# Substitutions in a nanobody against an ArsR family regulator

A lone tyrosine on a helix marked this site on the target, an ArsR family transcriptional regulator from Alphaproteobacteria. Nearby, another helix ran past a glutamine and into an acidic loop.

Target sequence: MDAQSAVSALGALAQEHRLALFRLLVQAGEDGMPAGAIADALGVPNSSLSFHLAQLSKAGLVLQERRHRSIIYRADYGAMNDLLDYLMENCCAGADCGSTPGCAVENPETQPERKSA

Starting nanobody: EVQLVESGGGVVQPGGSLRLSCAASGFTISSYNLYWYRQAAGIERELIASILAEGITVYVDSVKGRFTISRDNSENTMYLQMNSLRAEDTGLYYCTAKLIVFRGYRIGIGPHYWGQGTLVTVSS

Predicted structure:
Amino acid sequence: MDAQSAVSALGALAQEHRLALFRLLVQAGEDGMPAGAIADALGVPNSSLSFHLAQLSKAGLVLQERRHRSIIYRADYGAMNDLLDYLMENCCAGADCGSTPGCAVENPETQPERKSA
Amino acid sequence: EVQLVESGGGVVQPGGSLRLSCAASGFTISSYNLYWYRQAAGIERELIASILAEGITVYVDSVKGRFTISRDNSENTMYLQMNSLRAEDTGLYYCTAKLIVFRGYRIGIGPHYWGQGTLVTVSS
Repeated sequence: MDAQSAVSALGALAQEHRLALFRLLVQAGEDGMPAGAIADALGVPNSSLSFHLAQLSKAGLVLQERRHRSIIYRADYGAMNDLLDYLMENCCAGADCGSTPGCAVENPETQPERKSA
Repeated sequence: EVQLVESGGGVVQPGGSLRLSCAASGFTISSYNLYWYRQAAGIERELIASILAEGITVYVDSVKGRFTISRDNSENTMYLQMNSLRAEDTGLYYCTAKLIVFRGYRIGIGPHYWGQGTLVTVSS
């Protein structure tokens, strides 16, 4: 990933609804969600959601796939991982950030716990 | 062995109700996203409902207000309550479970499992 692509991705995430939207799609996994379901979950109008999905897609953070008569949206995990790798690439003076103390993301275990249903 | 087994399908009249079950064995569903798909003859498999590990429920427009997805982690089982059934709801209903995994800050796709399906027929 180059600096221009990283700026584009960060710019696309720098809006309250787009950030919430992207985080929701990360949780939804590879199966993704149709736009109507995203709108319901976030409590936003479908018209503004379409604009936000387009912005995330242009930045390469969201993929869409036609399934039956619906369009399904999902987070591009590869793109997000590449962005994070770019941001962290010199964190540990060239060492592996995953194994170096002080560069690990709260290295005690993993990502924050998720509420179960 | 890891399995998802659907049950509760059958023949029902339009306007009727069915409750589908998806029982998991060989793994614990609590951290998994759970999904119902359906497949009508000659049509690609369609996602119709999801319940995320966090409890967020997702429905496509064609079933919203009629179907309710739920999970019971203590019974290791997911359900789909289907009300006001229509002829177009006829099809083979599959459940699936998918785990999102993290390795450090990186996100990835973990194990996912599919059931074999249960048939729902809506006819008079």

The structures and effects described here were predicted by a structural model and remain unverified by experiment. Numbering runs sequentially along each chain, without an antibody scheme.

## Tyrosine in place of Leu52

The first candidate had tyrosine in place of Leu52, a CDR2 residue that rested against the target's Gln27 and Ala28. It was flagged for a possible loss of predicted affinity, so the starting design remained the parent. No reliable pose emerged, but the ring may have been too bulky.

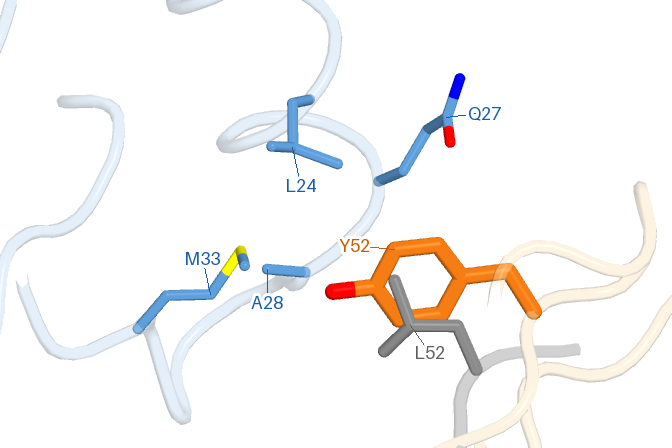
Tyrosine (new, orange) in place of Leu52 (old, gray), with target Leu24, Gln27, Ala28 and Met33 in blue. These views use one predicted model apiece and draw its polar contacts as dashes; the discussion ignores those that don't recur across predictions.

## Leucine in place of Val58

Leucine in place of Val58 lengthened a CDR2 side chain that touched the target's Met33 and Ala37. Predicted affinity stood about level with that of the parent, which was retained. Leucine touched only Met33, suggesting that either aliphatic residue could serve.

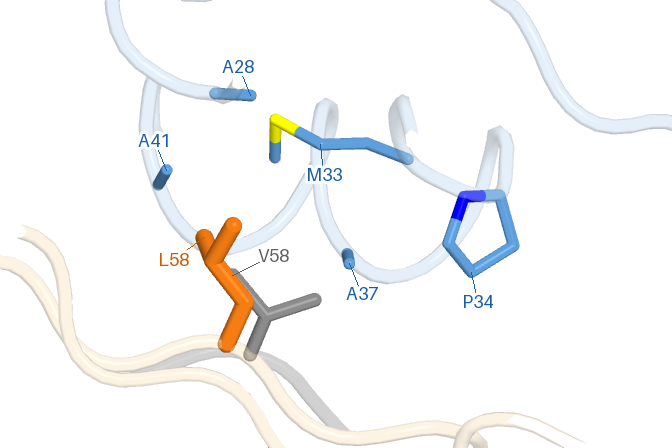
Leucine in place of Val58, near target Met33 and Ala37.

## Glycine in place of Arg106

Glycine in place of Arg106 removed a CDR3 side chain that lay against the target's Asn81 and formed a salt bridge with its Asp85. The modelled nanobody appeared to bind less tightly, and arginine stayed. The pose was uncertain; a lost charge pair and a floppier loop were both plausible causes.

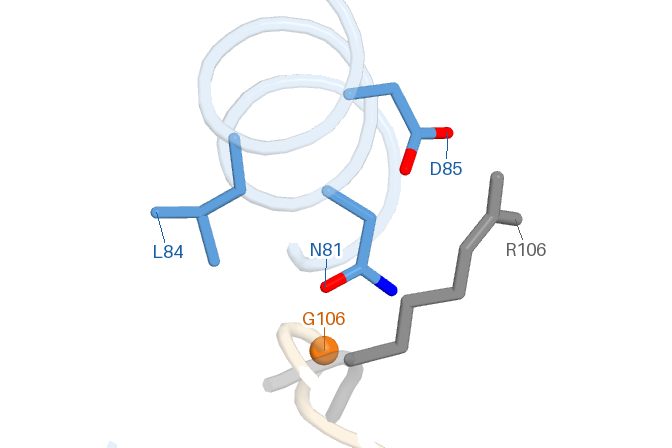
Glycine in place of Arg106, near target Asn81 and Asp85.

## Leucine in place of Lys98

Leucine in place of Lys98 neutralized a CDR3 residue that made salt bridges to the target's Glu30 and Asp31. The substitution seemed to help predicted binding, and this candidate became the parent.

Leucine settled against target Gly29 and Glu30 as the pose shifted. Binder His112 gained packing and a hydrogen bond with Glu30, although binder Asp61 approached the like-charged target Asp40. Perhaps the lysine's salt bridges had not repaid the cost of shedding water.

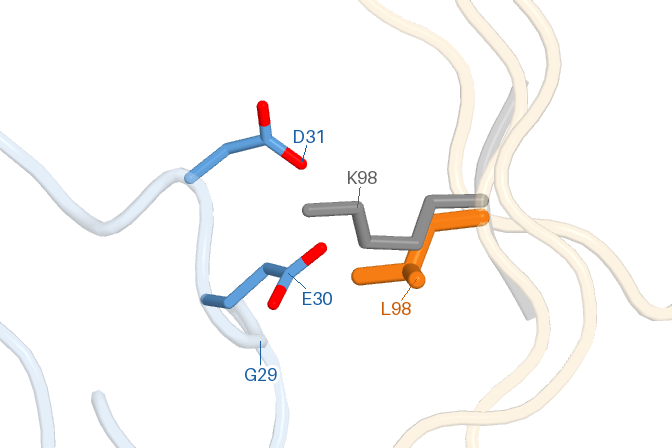
Leucine in place of Lys98, near target Gly29, Glu30 and Asp31.

## Valine in place of Ile100

Valine in place of Ile100 shortened a CDR3 side chain nestled against the target's Gln27, Gly29 and Tyr77. The prediction flagged a possible affinity loss, and isoleucine was kept. There was no dependable pose, but one carbon fewer could have loosened the fit.

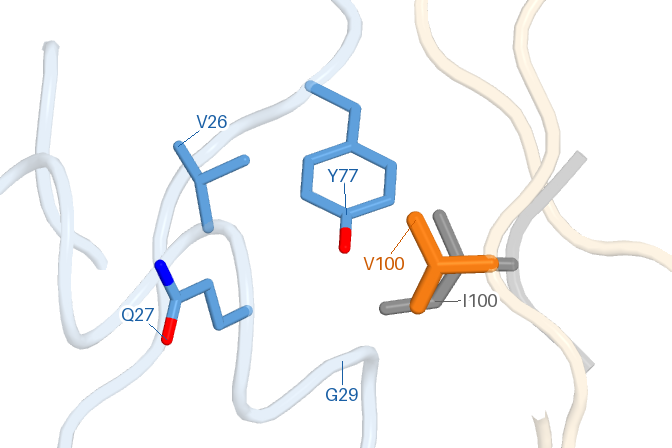
Valine in place of Ile100, near target Gln27, Gly29 and Tyr77.

## Phenylalanine in place of Asn33

Phenylalanine in place of Asn33 replaced a CDR1 amide that hydrogen-bonded to the target backbone at Gln27. Computed affinity fell far below the parent's, so asparagine remained. The pose was unresolved, but a phenyl ring could not have supplied that bond and probably crowded the backbone.

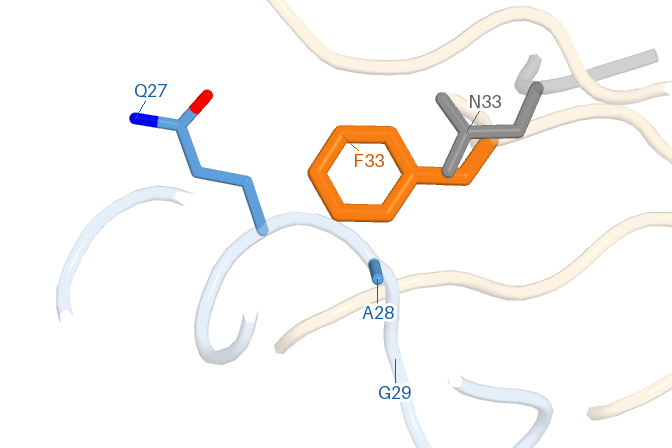
Phenylalanine in place of Asn33, near target Gln27, Ala28 and Gly29.

## Glutamate in place of His112

Next came glutamate in place of His112, the CDR3 residue then hydrogen-bonded to the target's Glu30 and Asp31. In the model, the nanobody appeared to bind far less tightly, and the parent stood. No trustworthy pose was found, though repulsion from the two target carboxylates was a likely cause.

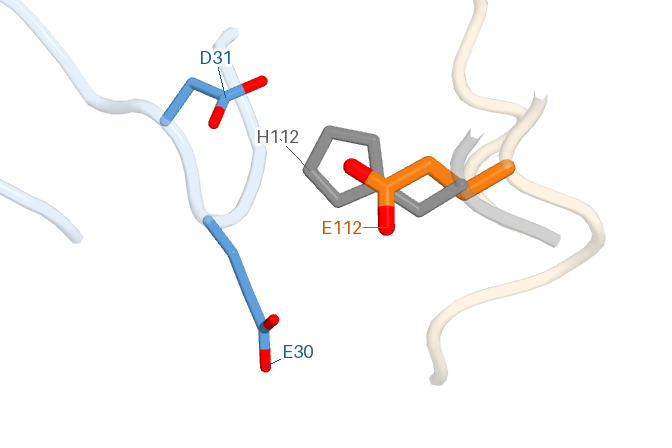
Glutamate in place of His112, near target Glu30 and Asp31.

## Serine in place of Glu54

Serine in place of Glu54 shrank a CDR2 residue that leaned on the target's Gln27. This seemed to improve predicted binding and was carried forward. Serine hydrogen-bonded to Gln27, and binder Glu44 gained a hydrogen bond to the target backbone at His68. A small neutral hydroxyl may have suited the glutamine better than a carboxylate did.

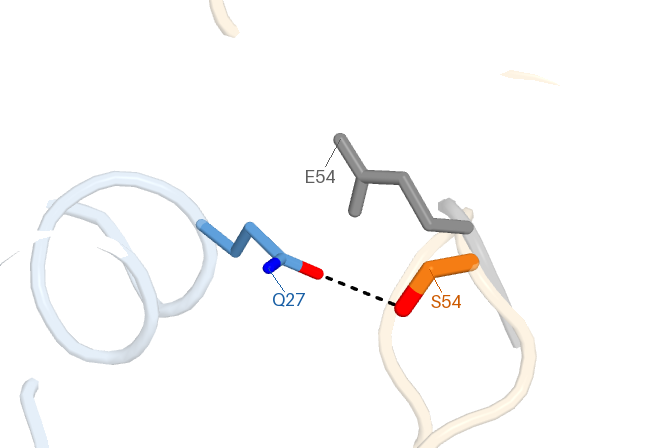
Serine in place of Glu54, beside target Gln27.

## Tyrosine in place of Ile100

Tyrosine in place of Ile100 put a ring where isoleucine met the target's Gln27 and Tyr77. It was flagged for a possible large loss of predicted affinity and was dropped. Without a reliable pose, crowding was only an inference, but together with valine it suggested a space sized for isoleucine.

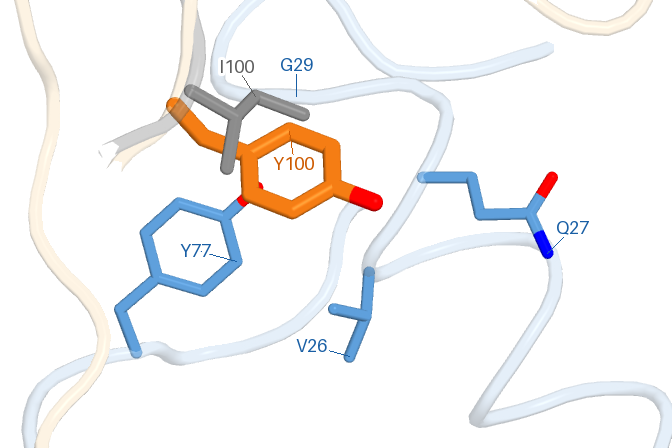
Tyrosine in place of Ile100, near target Gln27 and Tyr77.

## Serine in place of Arg103, arginine in place of His112

This candidate combined serine in place of Arg103, which had no stable target contact, with arginine in place of His112, which touched and hydrogen-bonded to target Glu30. Predicted affinity stood above the parent's, and both substitutions were kept.

Ser103 remained unengaged, while Arg112 formed salt bridges to target Glu30 and Asp31. Binder Leu98 and Ile100 lost their respective contacts with target Gly29 and Gln27. Charge pairing plausibly explained the gain, although neither substitution was tested alone.

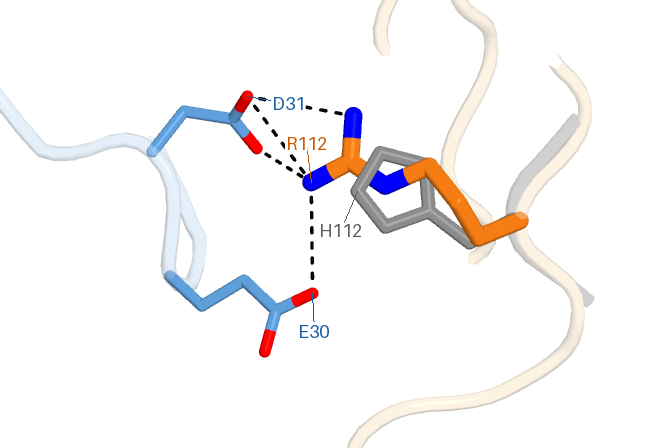
Arginine in place of His112, near target Glu30 and Asp31, with the old binder laid onto the new pose.

## Lysine in place of Tyr35

Lysine in place of Tyr35 replaced a CDR1 residue that lay against the target's Asp31 and hydrogen-bonded both to it and to the target's Ala28 backbone. The modelled nanobody appeared to bind much less tightly, so tyrosine stayed.

Lysine kept the backbone bond and made a salt bridge to Asp31, but the pose moved, and binder Tyr37 and Ile43 lost their packing against target Asp31 and His68, respectively. The ring may have braced this region in a way that charge could not replace.

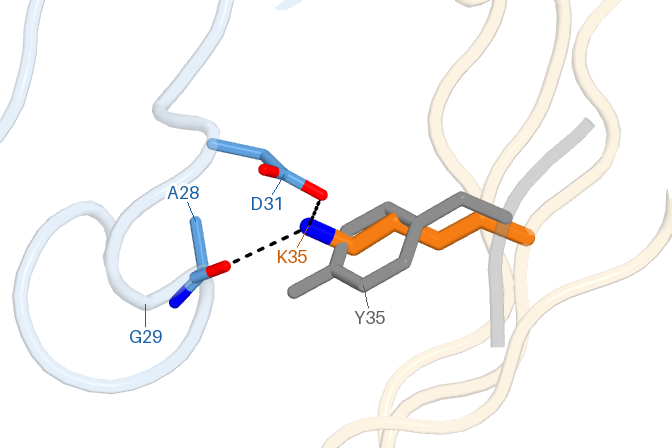
Lysine in place of Tyr35, near target Ala28 and Asp31.

## Arginine in place of Leu99, proline in place of Ile109

In CDR3, arginine in place of Leu99 accompanied proline in place of Ile109. The leucine had no regular target partner, while the isoleucine touched target Glu30 and Tyr77. The pair seemed to hurt predicted binding and was set aside. Arg99 only grazed target Gln111, and Pro109 kept Tyr77 but lost Glu30. Reduced packing or an altered loop shape could have been responsible.

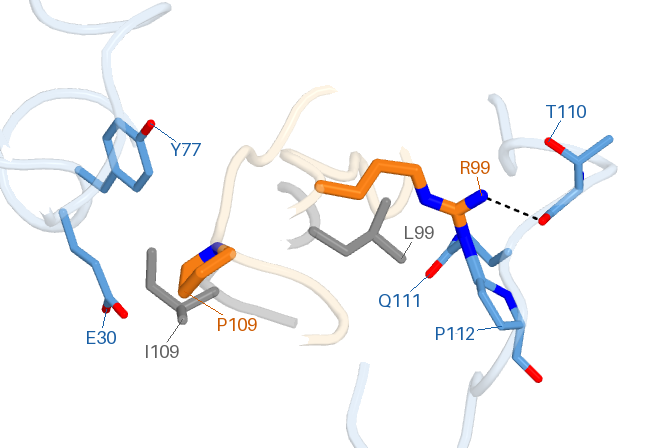
Arginine in place of Leu99 and proline in place of Ile109, with target Glu30, Tyr77 and Gln111.

## Aspartate in place of Arg112

Aspartate in place of Arg112 reversed the charge paired with the target's Glu30 and Asp31. The prediction flagged a possible large affinity loss, and arginine was retained. The pose shifted and aspartate found no lasting contact, although binder Val58 regained target Ala37. As with glutamate earlier, the acidic loop probably repelled it.

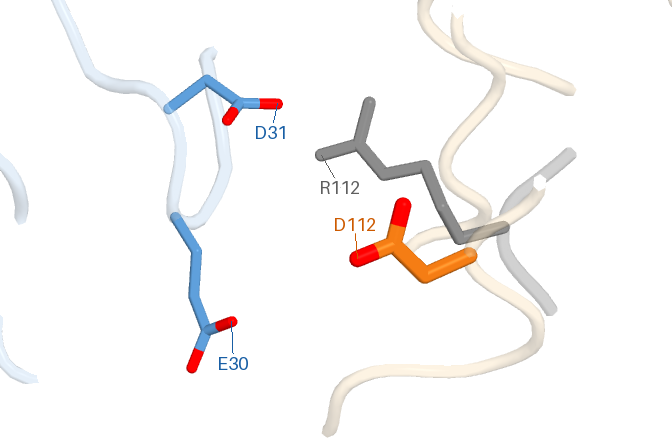
Aspartate in place of Arg112, with target Glu30 and Asp31.

## Arginine in place of Tyr32, tyrosine in place of Gly110

Arginine in place of Tyr32 and tyrosine in place of Gly110 altered CDR1 and CDR3 positions that had no consistent target contact. Computed affinity lay far below the parent's, and neither was kept. Neither new residue engaged the target, yet the pose shifted, costing binder Tyr37 its packing with target Asp31, and binder Ile100 its packing with target Tyr77. Either substitution might have reshaped a loop.

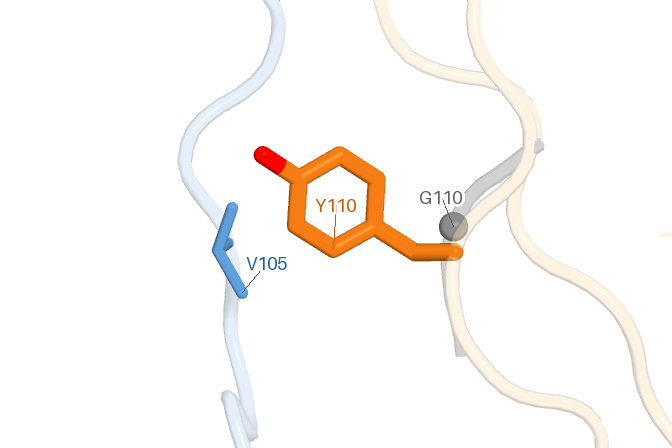
Tyrosine in place of Gly110, with target Val105.

## Histidine in place of Asn33

Histidine in place of Asn33 offered a different partner to the target's Gln27 backbone. The nanobody appeared to bind less tightly in the model, and asparagine again stayed. Histidine preserved the hydrogen bond, but binder Leu52 and Ser54 lost their contacts with Gln27, and binder Arg112 its salt bridge to target Glu30. Like phenylalanine, the ring was perhaps too large.

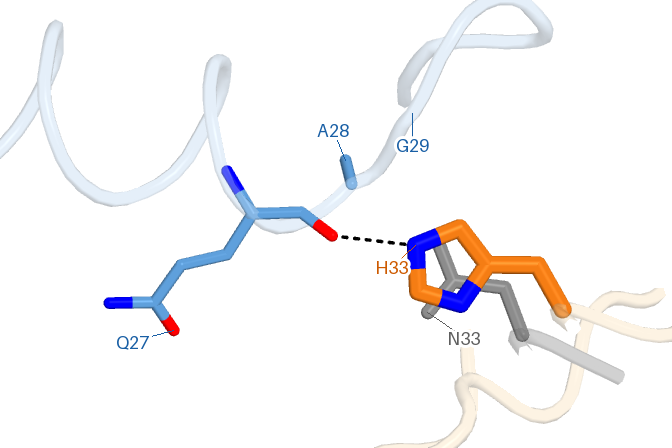
Histidine in place of Asn33, near target Gln27, Ala28 and Gly29.

## Valine in place of Tyr59, threonine in place of Ile107

Valine in place of Tyr59, which brushed target Ala37, came with threonine in place of Ile107, which touched target Tyr77 and hydrogen-bonded through its backbone to target Asn81. Together they seemed to do little to predicted binding, leaving the parent unchanged. Those contacts survived a shift in pose, while Thr107 added target Met80 and binder Val58 reached Ala37. The backbone bond presumably depended little on the side chain.

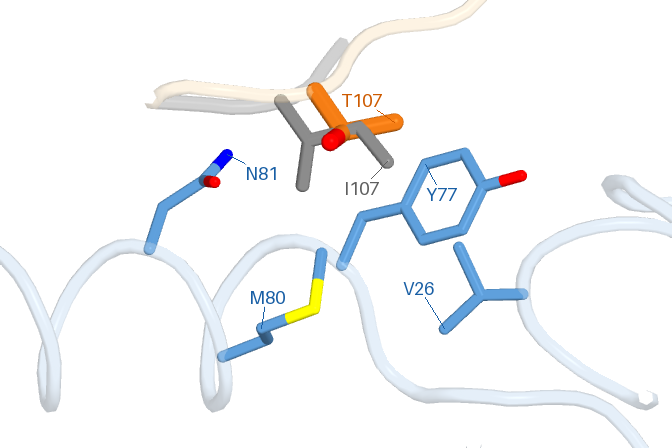
Threonine in place of Ile107, near target Tyr77, Met80 and Asn81.

## Histidine in place of Tyr59, glutamate in place of Arg112

Histidine in place of Tyr59, which skimmed target Ala37, was paired with glutamate in place of Arg112, which bridged target Glu30 and Asp31. The candidate was flagged for a possible large loss of predicted affinity and was discarded. No convincing pose emerged. Earlier acids at position 112 pointed to repulsion, though histidine could have contributed.

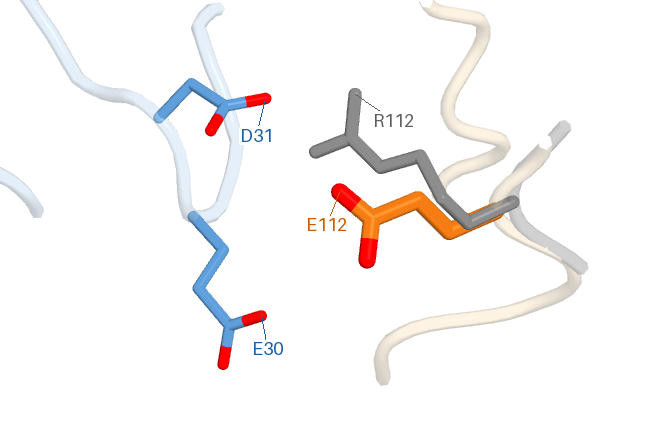
Glutamate in place of Arg112, with target Glu30 and Asp31.

## Asparagine in place of Ser54, leucine in place of Ile109

Asparagine in place of Ser54, the hydrogen-bond partner of target Gln27, accompanied leucine in place of Ile109, which rested on target Glu30 and Tyr77. Predicted affinity stood roughly level with that of the parent, which was kept. Both new residues preserved those contacts, probably because their chemistry was similar. Binder Gly104 gained a backbone-to-backbone hydrogen bond with target Gly98, and binder Tyr105 touched target Cys97, without evident benefit.

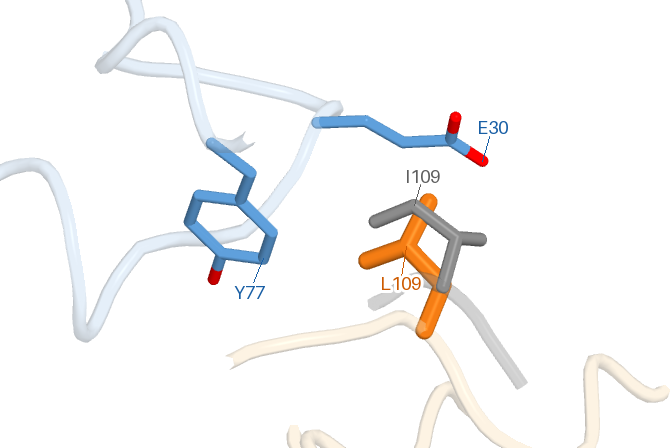
Leucine in place of Ile109, near target Glu30 and Tyr77.

## The best design and what the predictions favored

The best design carried serine in place of Glu54, leucine in place of Lys98, serine in place of Arg103 and arginine in place of His112. Its predicted binding was far better than the starting design's, and its interface was modelled with moderate confidence.

Final nanobody: EVQLVESGGGVVQPGGSLRLSCAASGFTISSYNLYWYRQAAGIERELIASILASGITVYVDSVKGRFTISRDNSENTMYLQMNSLRAEDTGLYYCTALLIVFSGYRIGIGPRYWGQGTLVTVSS

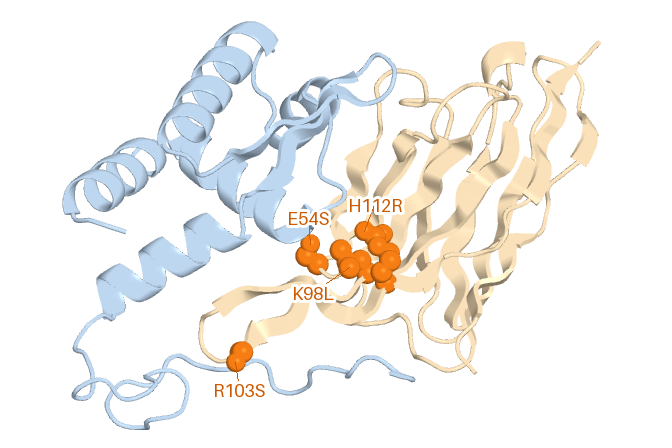
The final complex, with the target pale blue, the binder pale orange and the substituted side chains as orange spheres.

At the target's Glu30 and Asp31, the predictions favored arginine at binder position 112, supported by hydrogen bonds from binder Tyr35 and Tyr37. Positive charge did not suit every neighboring position: tyrosine outranked lysine at 35, as leucine did at 98. Around target Gln27 and Ala28, they favored asparagine at binder position 33, leucine at 52 and a small, neutral polar residue at 54.

Against target Tyr77, the preference was for isoleucine at binder position 100, with some apparent latitude at 107 and 109. Binder Tyr105 and Arg106 held the same helix around target Asp85. On the binder, the predictions argued most strongly against acids at 112, lysine at 35 and bulky rings at 33 or 100. They also disfavored glycine at 106 and urged caution even with loop residues that made no stable contact with the target.